# A minibinder against a DUF99 family protein from Acidianus

The surface that the binder covered on its target, a DUF99 family protein from Acidianus, was a largely hydrophobic patch where a β-strand lay beside a helix. The binder, 64 residues long, met it with a strand and a helix of its own. All structures and effects on binding described here were computed, not measured.

Target sequence: MKIIGIGHEDFEEEGKIAKDFGGVYIGNKLILLEDLMKNEDEVIIIDSLRREGFIVMTVENIYPGIFSYNELENYLLNAKIKGISPRITIVAFSKNYEELVRCFLNCKLSKK

Starting binder sequence: NYSYTLNIRFPYNVKGEPKEVVIDVEVPAPKKKDLKKARKKAIKEGKKQIREAVKFIEEIEEAQ

Predicted complex (target, then binder):
């Protein structure tokens, strides 16, 4: 399992918490995702949410339009075409939910 | 009259059917200045329910 933080480095820092859980922060360098997801059975992607909230999405089968044709979707679709298709869990949150997201990640990781 | 609310949804599957655990926490705040205390209380309750939800989902996934 690998934890990958994404976001716009100047404005969106929520994904940086990935480093506190043994993951990596790649910002907007989404080209790096394919190699990071290779040989993983599960990948957790941590992103910012531009509204107040905390959402978790599990993606078993990515398809066009699932994320409203955003850049992340394009990179995930391309990886799937190349046979790189781990279970993907998207965690997107606003700053005021950070403590809850950390609790979720601790629970997710401590089981193993 | 104000309140601090949390709404969190954790997806899972039962025999291929999509399900979710819904966490709804609402803590009243009589005045706007009370929202910080209400937030602390809501976060504490939210953490408890997150731990319970993750354990519940894991038990269901193991049973399949």
């Amino acid at each position: 399992m690998k934890i990958i933080g994404i976001g716009h480095e100047d404005f969106e820092e929520e994904g940086k918490i990935a480093k506190d859980f043994g993951g990596v922060y790649i910002g907007n360098k989404l080209i790096l995702l394919e190699d990071l997801m290779k040989n993983e059975d599960e990948v957790i992607i941590i992103d910012s949410l531009r509204r107040e909230g905390f959402i978790v999405m599990t993606v078993e089968n990515i398809y066009p339009g699932i994320f409203s044709y955003n850049e992340l979707e394009n990179y995930l679709l391309n990886a799937k075409i190349k046979g790189i298709s781990p279970r993907i869990t998207i965690v997107a949150f606003s700053k005021n939910y950070e403590e809850l997201v950390r609790c979720f990640l601790n629970c997710k990781l401590s089981k193993k | 009259n104000y309140s601090y609310t949390l709404n969190i949804r954790f997806p899972y599957n039962v025999k291929g059917e999509p399900k979710e655990v819904v966490i709804d926490v609402e803590v009243p705040a009589p005045k706007k200045k009370d929202l910080k205390k209400a937030r602390k209380k809501a976060i504490k309750e939210g953490k408890k329910q997150i731990r319970e939800a993750v354990k519940f989902i894991e038990e269901i996934e193991e049973a399949q």

On the binder's strand, L6, I8, F10 and P11 together covered target F54, V56, M57, Y97, L100 and F104. On its helix, I43, K47, I50, R51, V54 and E58 followed the target from E99 past C103 and C107 to K111. Each candidate was made from the best design so far.

## The binder's helix and the middle of its strand

The binder with R39T was predicted to underperform the starting design. R39, on the binder's helix, had only grazed target N96, and threonine made no lasting contact at all. So faint a contact hardly explained the loss.

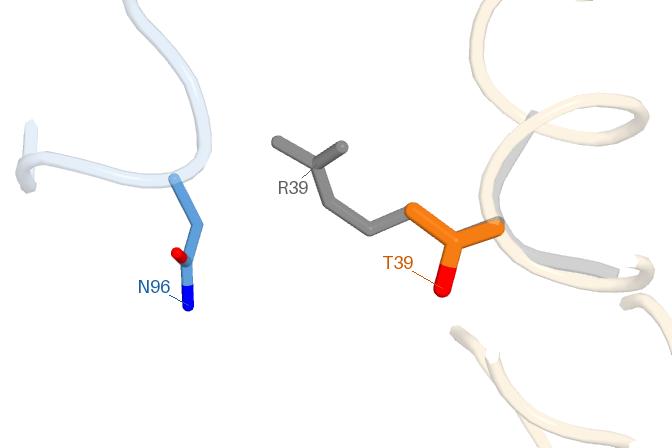
R39T near target N96, with the old side chain in gray, the new one in orange and the target in blue. Throughout, dashed lines are the polar contacts of just the one model drawn; the text counts only contacts that most of the models share.

Given R51I, the candidate was expected to bind about as well as the starting design. Isoleucine rested against target C103 and C107 just as arginine had, suggesting that this helix position used arginine's hydrocarbon stem more than its charge. The replacement was not kept.

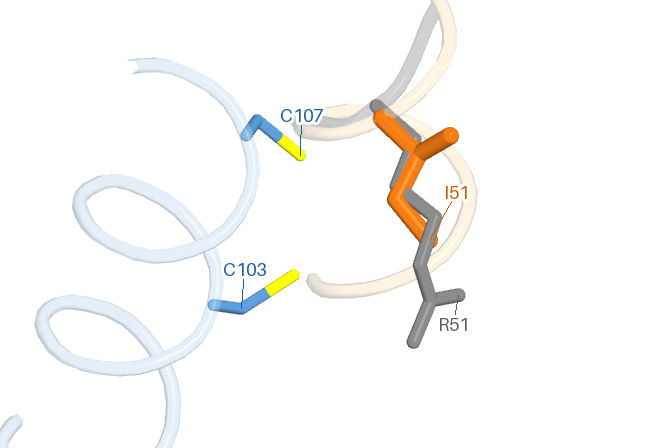
R51I beside target C103 and C107.

The binder bearing F10L was modelled as sticking to the target far better than the starting design. Phenylalanine had reached from the binder's strand to target F54, V56 and F104, whereas leucine touched only V56 and F104. A smaller, more flexible hydrophobic side chain may have fitted more easily between the target's strand and helix. This became the best design so far.

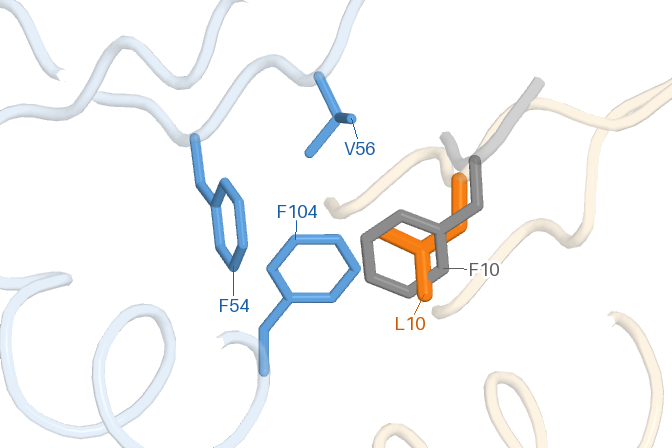
F10L with target F54, V56 and F104.

The predicted affinity with R51H trailed that of the F10L design. Histidine stayed against target C107 but lost C103. Its short, polar ring was probably a poor substitute for the nonpolar surface that arginine's stem or isoleucine could offer.

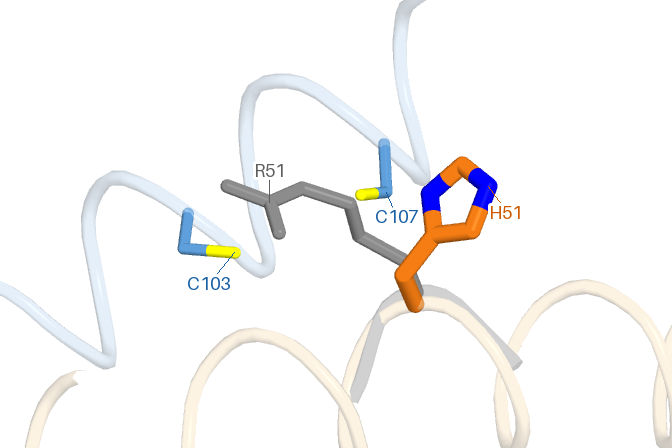
R51H next to target C103 and C107.

The predicted effect of R39L was much weaker binding. Leucine brushed target N96 as arginine had, while the backbone of binder T5 gained a hydrogen bond to target Y97 and binder I43 reached target L100. These contacts did not account for the drop. Since both threonine and leucine removed a positive charge, a longer-range electrostatic role for R39 was possible.

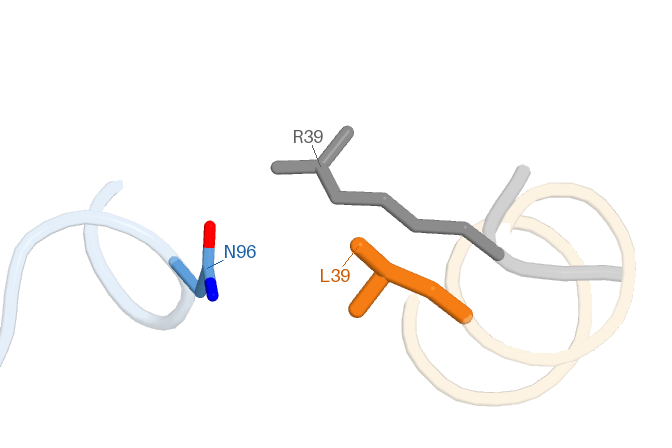
R39L near target N96.

The binder with L10G was predicted to underperform the best design so far by a wide margin. Glycine gave up leucine's contacts with target V56 and F104, and the binder shifted. Its P11 left target V56, its Y4 and I50 met target Y97 and F54 respectively, and its E61 formed a salt bridge with target R87. Apparently none of this made up for the missing side chain, and glycine may also have loosened the strand.

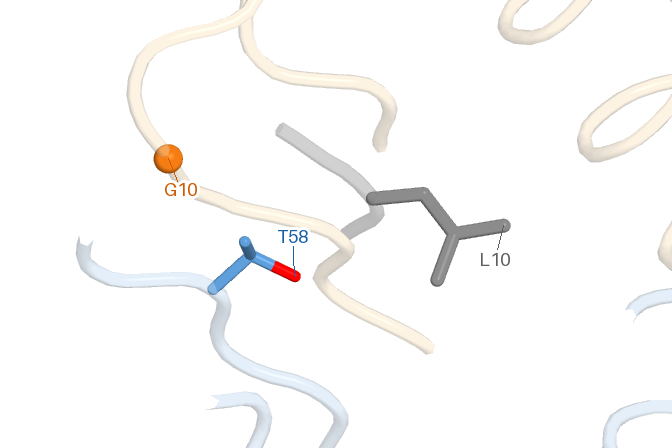
L10G near target T58, with the old binder laid onto the new pose.

## Along the target's helix

Given K47Y, the candidate was expected to fall far short of the F10L design. Lysine had lain against target E99 and C103, forming a salt bridge with E99. Tyrosine touched both and added target L100, but could not pair with the charge. Nearby, binder I43 lost target E99 and binder R51 lost target C107, so the bulky ring may have disturbed the seating of the helix. New backbone hydrogen bonds from binder N7 and R9 to the target's strand did not rescue it.

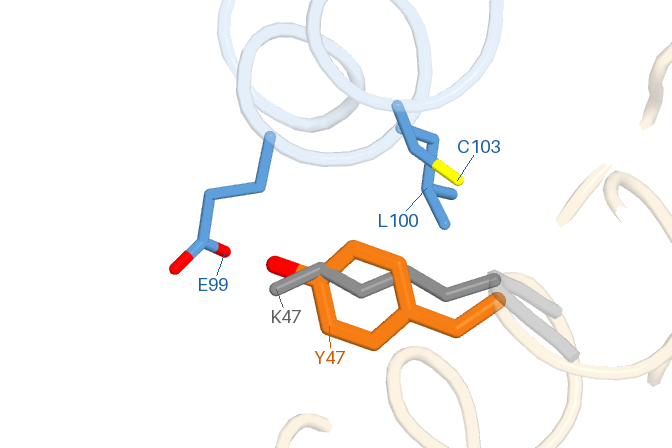
K47Y with target E99, L100 and C103.

The binder bearing V54A was predicted to hold the target less well than the best design so far. Valine had spanned target F104 and C107. Alanine kept C107 and made a backbone hydrogen bond to target K111, but no longer reached F104, which was the likeliest cost. The backbone bonds from binder N7 and R9 appeared here too.

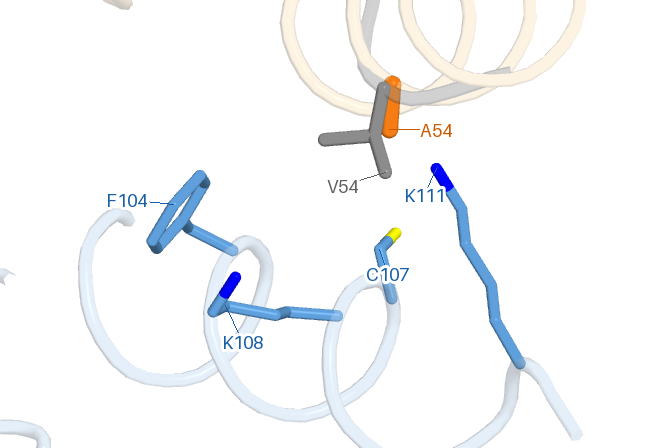
V54A with target F104, C107, K108 and K111.

The computed affinity conferred by I43R trailed that of the best design so far. Isoleucine had simply leaned on target E99, while arginine formed a salt bridge with it and a hydrogen bond to the backbone of target N96. Such polar contacts compete with water, and may not have repaid the cost of immobilizing a long side chain.

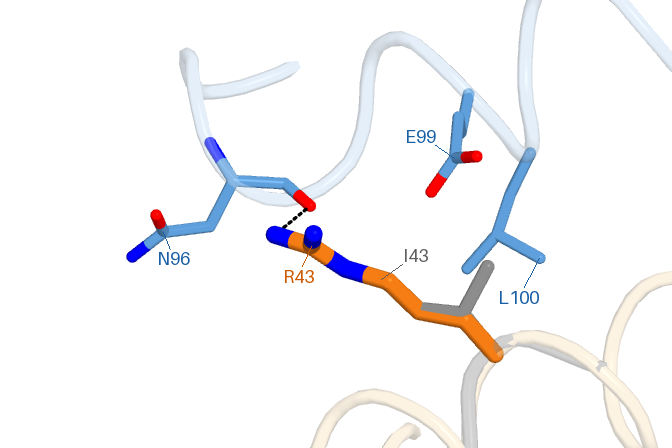
I43R beside target N96, E99 and L100.

The expected effect of R51G was weaker binding. Arginine's contacts with target C103 and C107 dwindled to a glancing one with C107. The loss of nonpolar surface probably mattered, as may glycine's tendency to destabilize a helix.

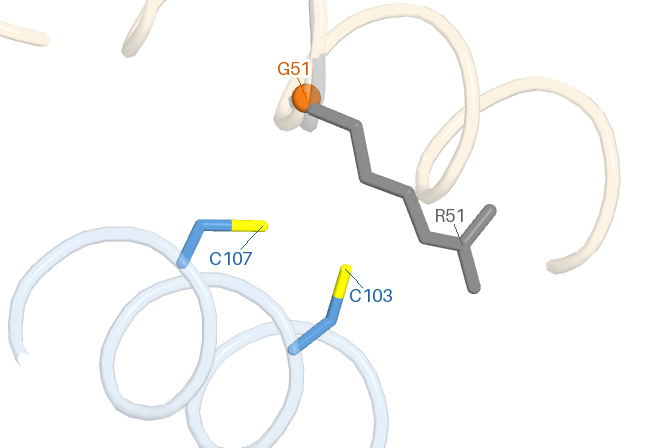
R51G opposite target C103 and C107.

## Along the target's strand

The binder with R9K roughly matched the F10L design in predicted binding. Arginine and lysine alike only skimmed target F54 and V56, so the replacement preserved the charge and changed little at the interface. R9 stayed.

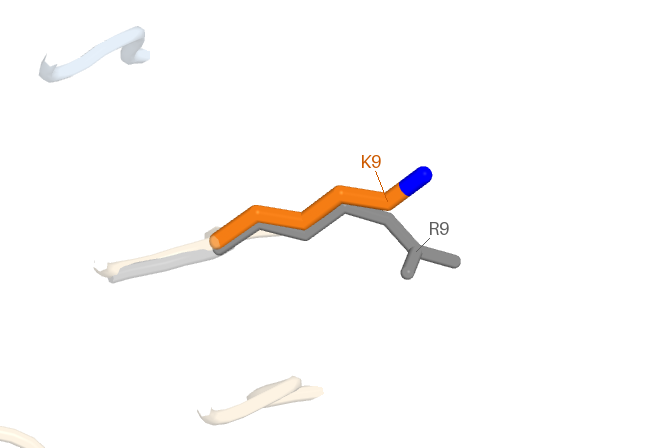
R9K, with no target residue close enough to be drawn.

Given I8M, the candidate was expected to fall short of the best design so far. Methionine kept isoleucine's contacts with target F54 and Y97 and added L100, but the salt bridge between binder K47 and target E99 disappeared. That loss may have contributed, or the strand may have preferred a stiffer, β-branched residue.

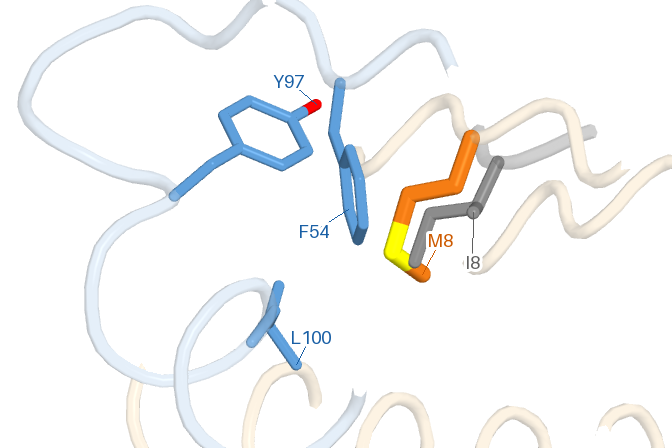
I8M with target F54, Y97 and L100.

The binder bearing P11F was predicted to stick to the target better than the F10L design. Proline had rested on target V56. Phenylalanine lay against target I55 and M57, and its backbone hydrogen-bonded to those of target V56 and T58. Further backbone bonds joined binder N7 to target F54 and binder R9 to target F54 and V56.

Proline lacks an amide hydrogen, so removing it plausibly let the strands pair over a longer stretch. The gain came even though binder L10 lost target F104 and binder K47 lost its salt bridge. F10L/P11F became the best design so far.

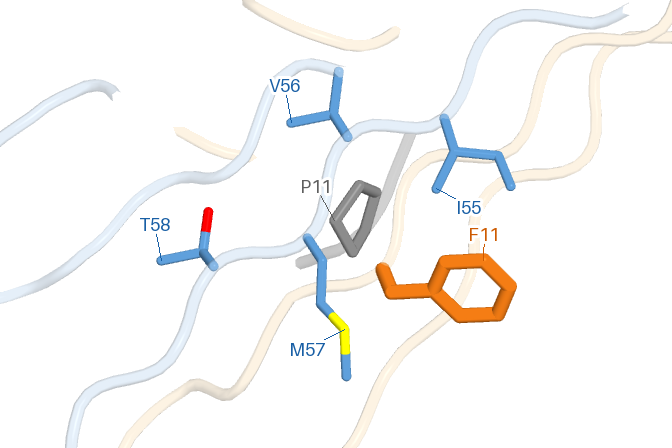
P11F alongside target I55, V56, M57 and T58.

## Across the target's strand and helix

The modelled affinity with Y12F about equalled that of F10L/P11F. Tyrosine, on the binder's strand, had made only marginal contact with target T58, whereas phenylalanine settled against target F104. The new hydrophobic contact brought no clear benefit, and Y12 was retained.

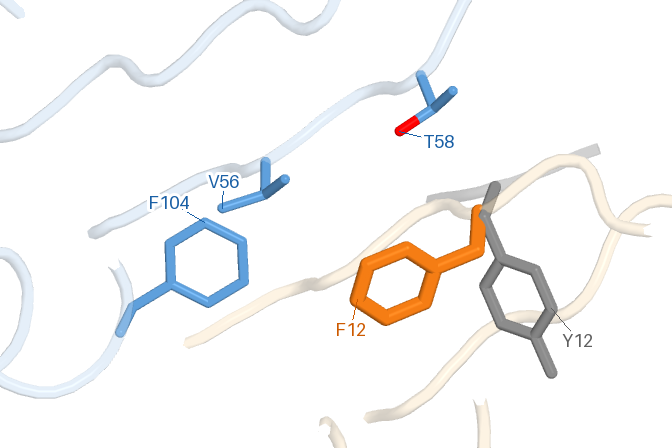
Y12F with target V56, T58 and F104.

The predicted effect of I50V was that binding became neither stronger nor weaker. Valine reached the same target residues as isoleucine, F54, L100, C103 and F104, and binder K47 regained its salt bridge with target E99. This central helix position seemed to tolerate a slightly smaller branched side chain, but the replacement was not carried forward.

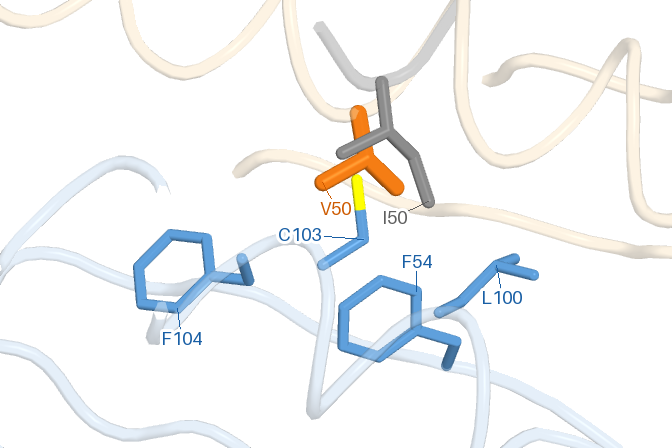
I50V among target F54, L100, C103 and F104.

The binder with F11V was predicted to roughly match the best design so far. Valine kept the backbone bond to target V56 and the contact with M57, lost I55 and the bond to T58, and touched target N61. Binder N13 now hydrogen-bonded to target T58, and binder L10 returned to target F104. F11 stayed, but the tie suggested that its advantage owed more to removing proline than to adding a ring.

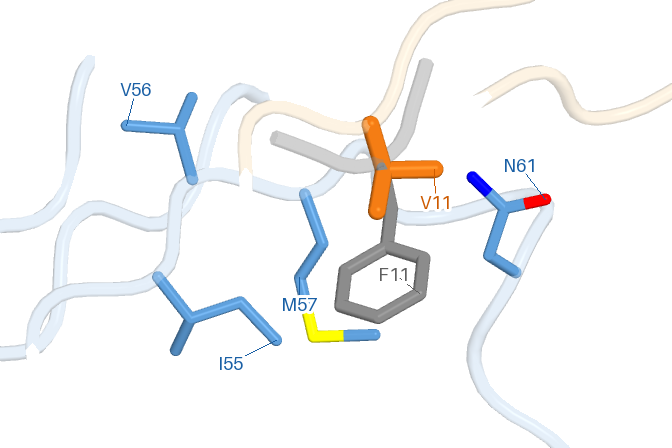
F11V beside target I55, V56, M57 and N61.

Given R51W, the candidate was expected to bind about as well as the best design so far. In this background arginine touched only target C107, as did tryptophan, and the salt bridge from binder K47 to target E99 returned. The large ring presumably supplied enough nonpolar surface to stand in for arginine's stem. R51 was kept.

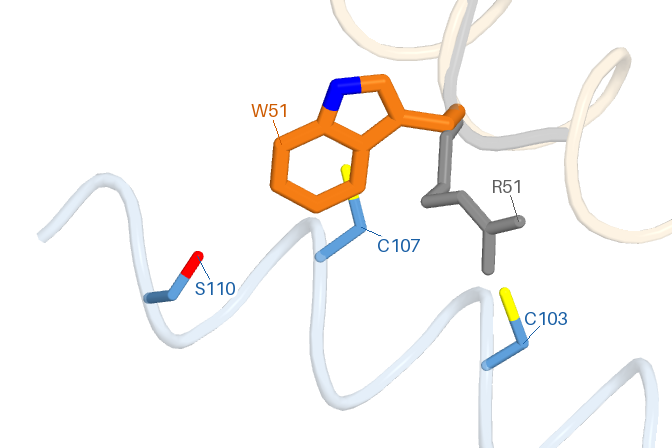
R51W near target C103, C107 and S110.

## The whole interface

The best design overall was F10L/P11F. It was predicted to bind far better than the starting design, and its interface was modelled with confidence.

Final binder sequence: NYSYTLNIRLFYNVKGEPKEVVIDVEVPAPKKKDLKKARKKAIKEGKKQIREAVKFIEEIEEAQ

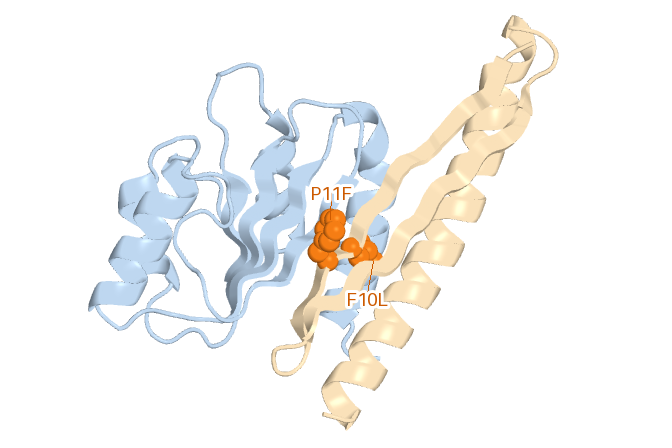
The final complex, with the target in pale blue, the binder in pale orange and the side chains changed by F10L/P11F as orange spheres.

The predictions favored a binder strand paired backbone to backbone with target F54, V56 and T58. Binder position 10 did best with a medium-sized hydrophobic side chain, leucine far outdoing phenylalanine and glycine. Position 11 favored a residue able to extend the pairing, with phenylalanine or valine preferable to proline. Pairing through binder N7 and R9 alone was no guarantee, since it also appeared in poorer candidates. At position 8, isoleucine was preferred to methionine.

On the binder's helix, the predictions favored branched hydrophobic residues: isoleucine at 43, isoleucine or valine at 50, and valine at 54. Position 51 accepted arginine, isoleucine or tryptophan, each offering nonpolar surface to target C107, but suffered with histidine or glycine. R39 and K47 were best left alone, although the role of R39 remained unexplained and the K47 salt bridge was dispensable. The changes to avoid were stripping contacting side chains down to glycine or alanine, putting tyrosine at 47, and trading isoleucine at 43 for arginine, however attractive the added contacts looked.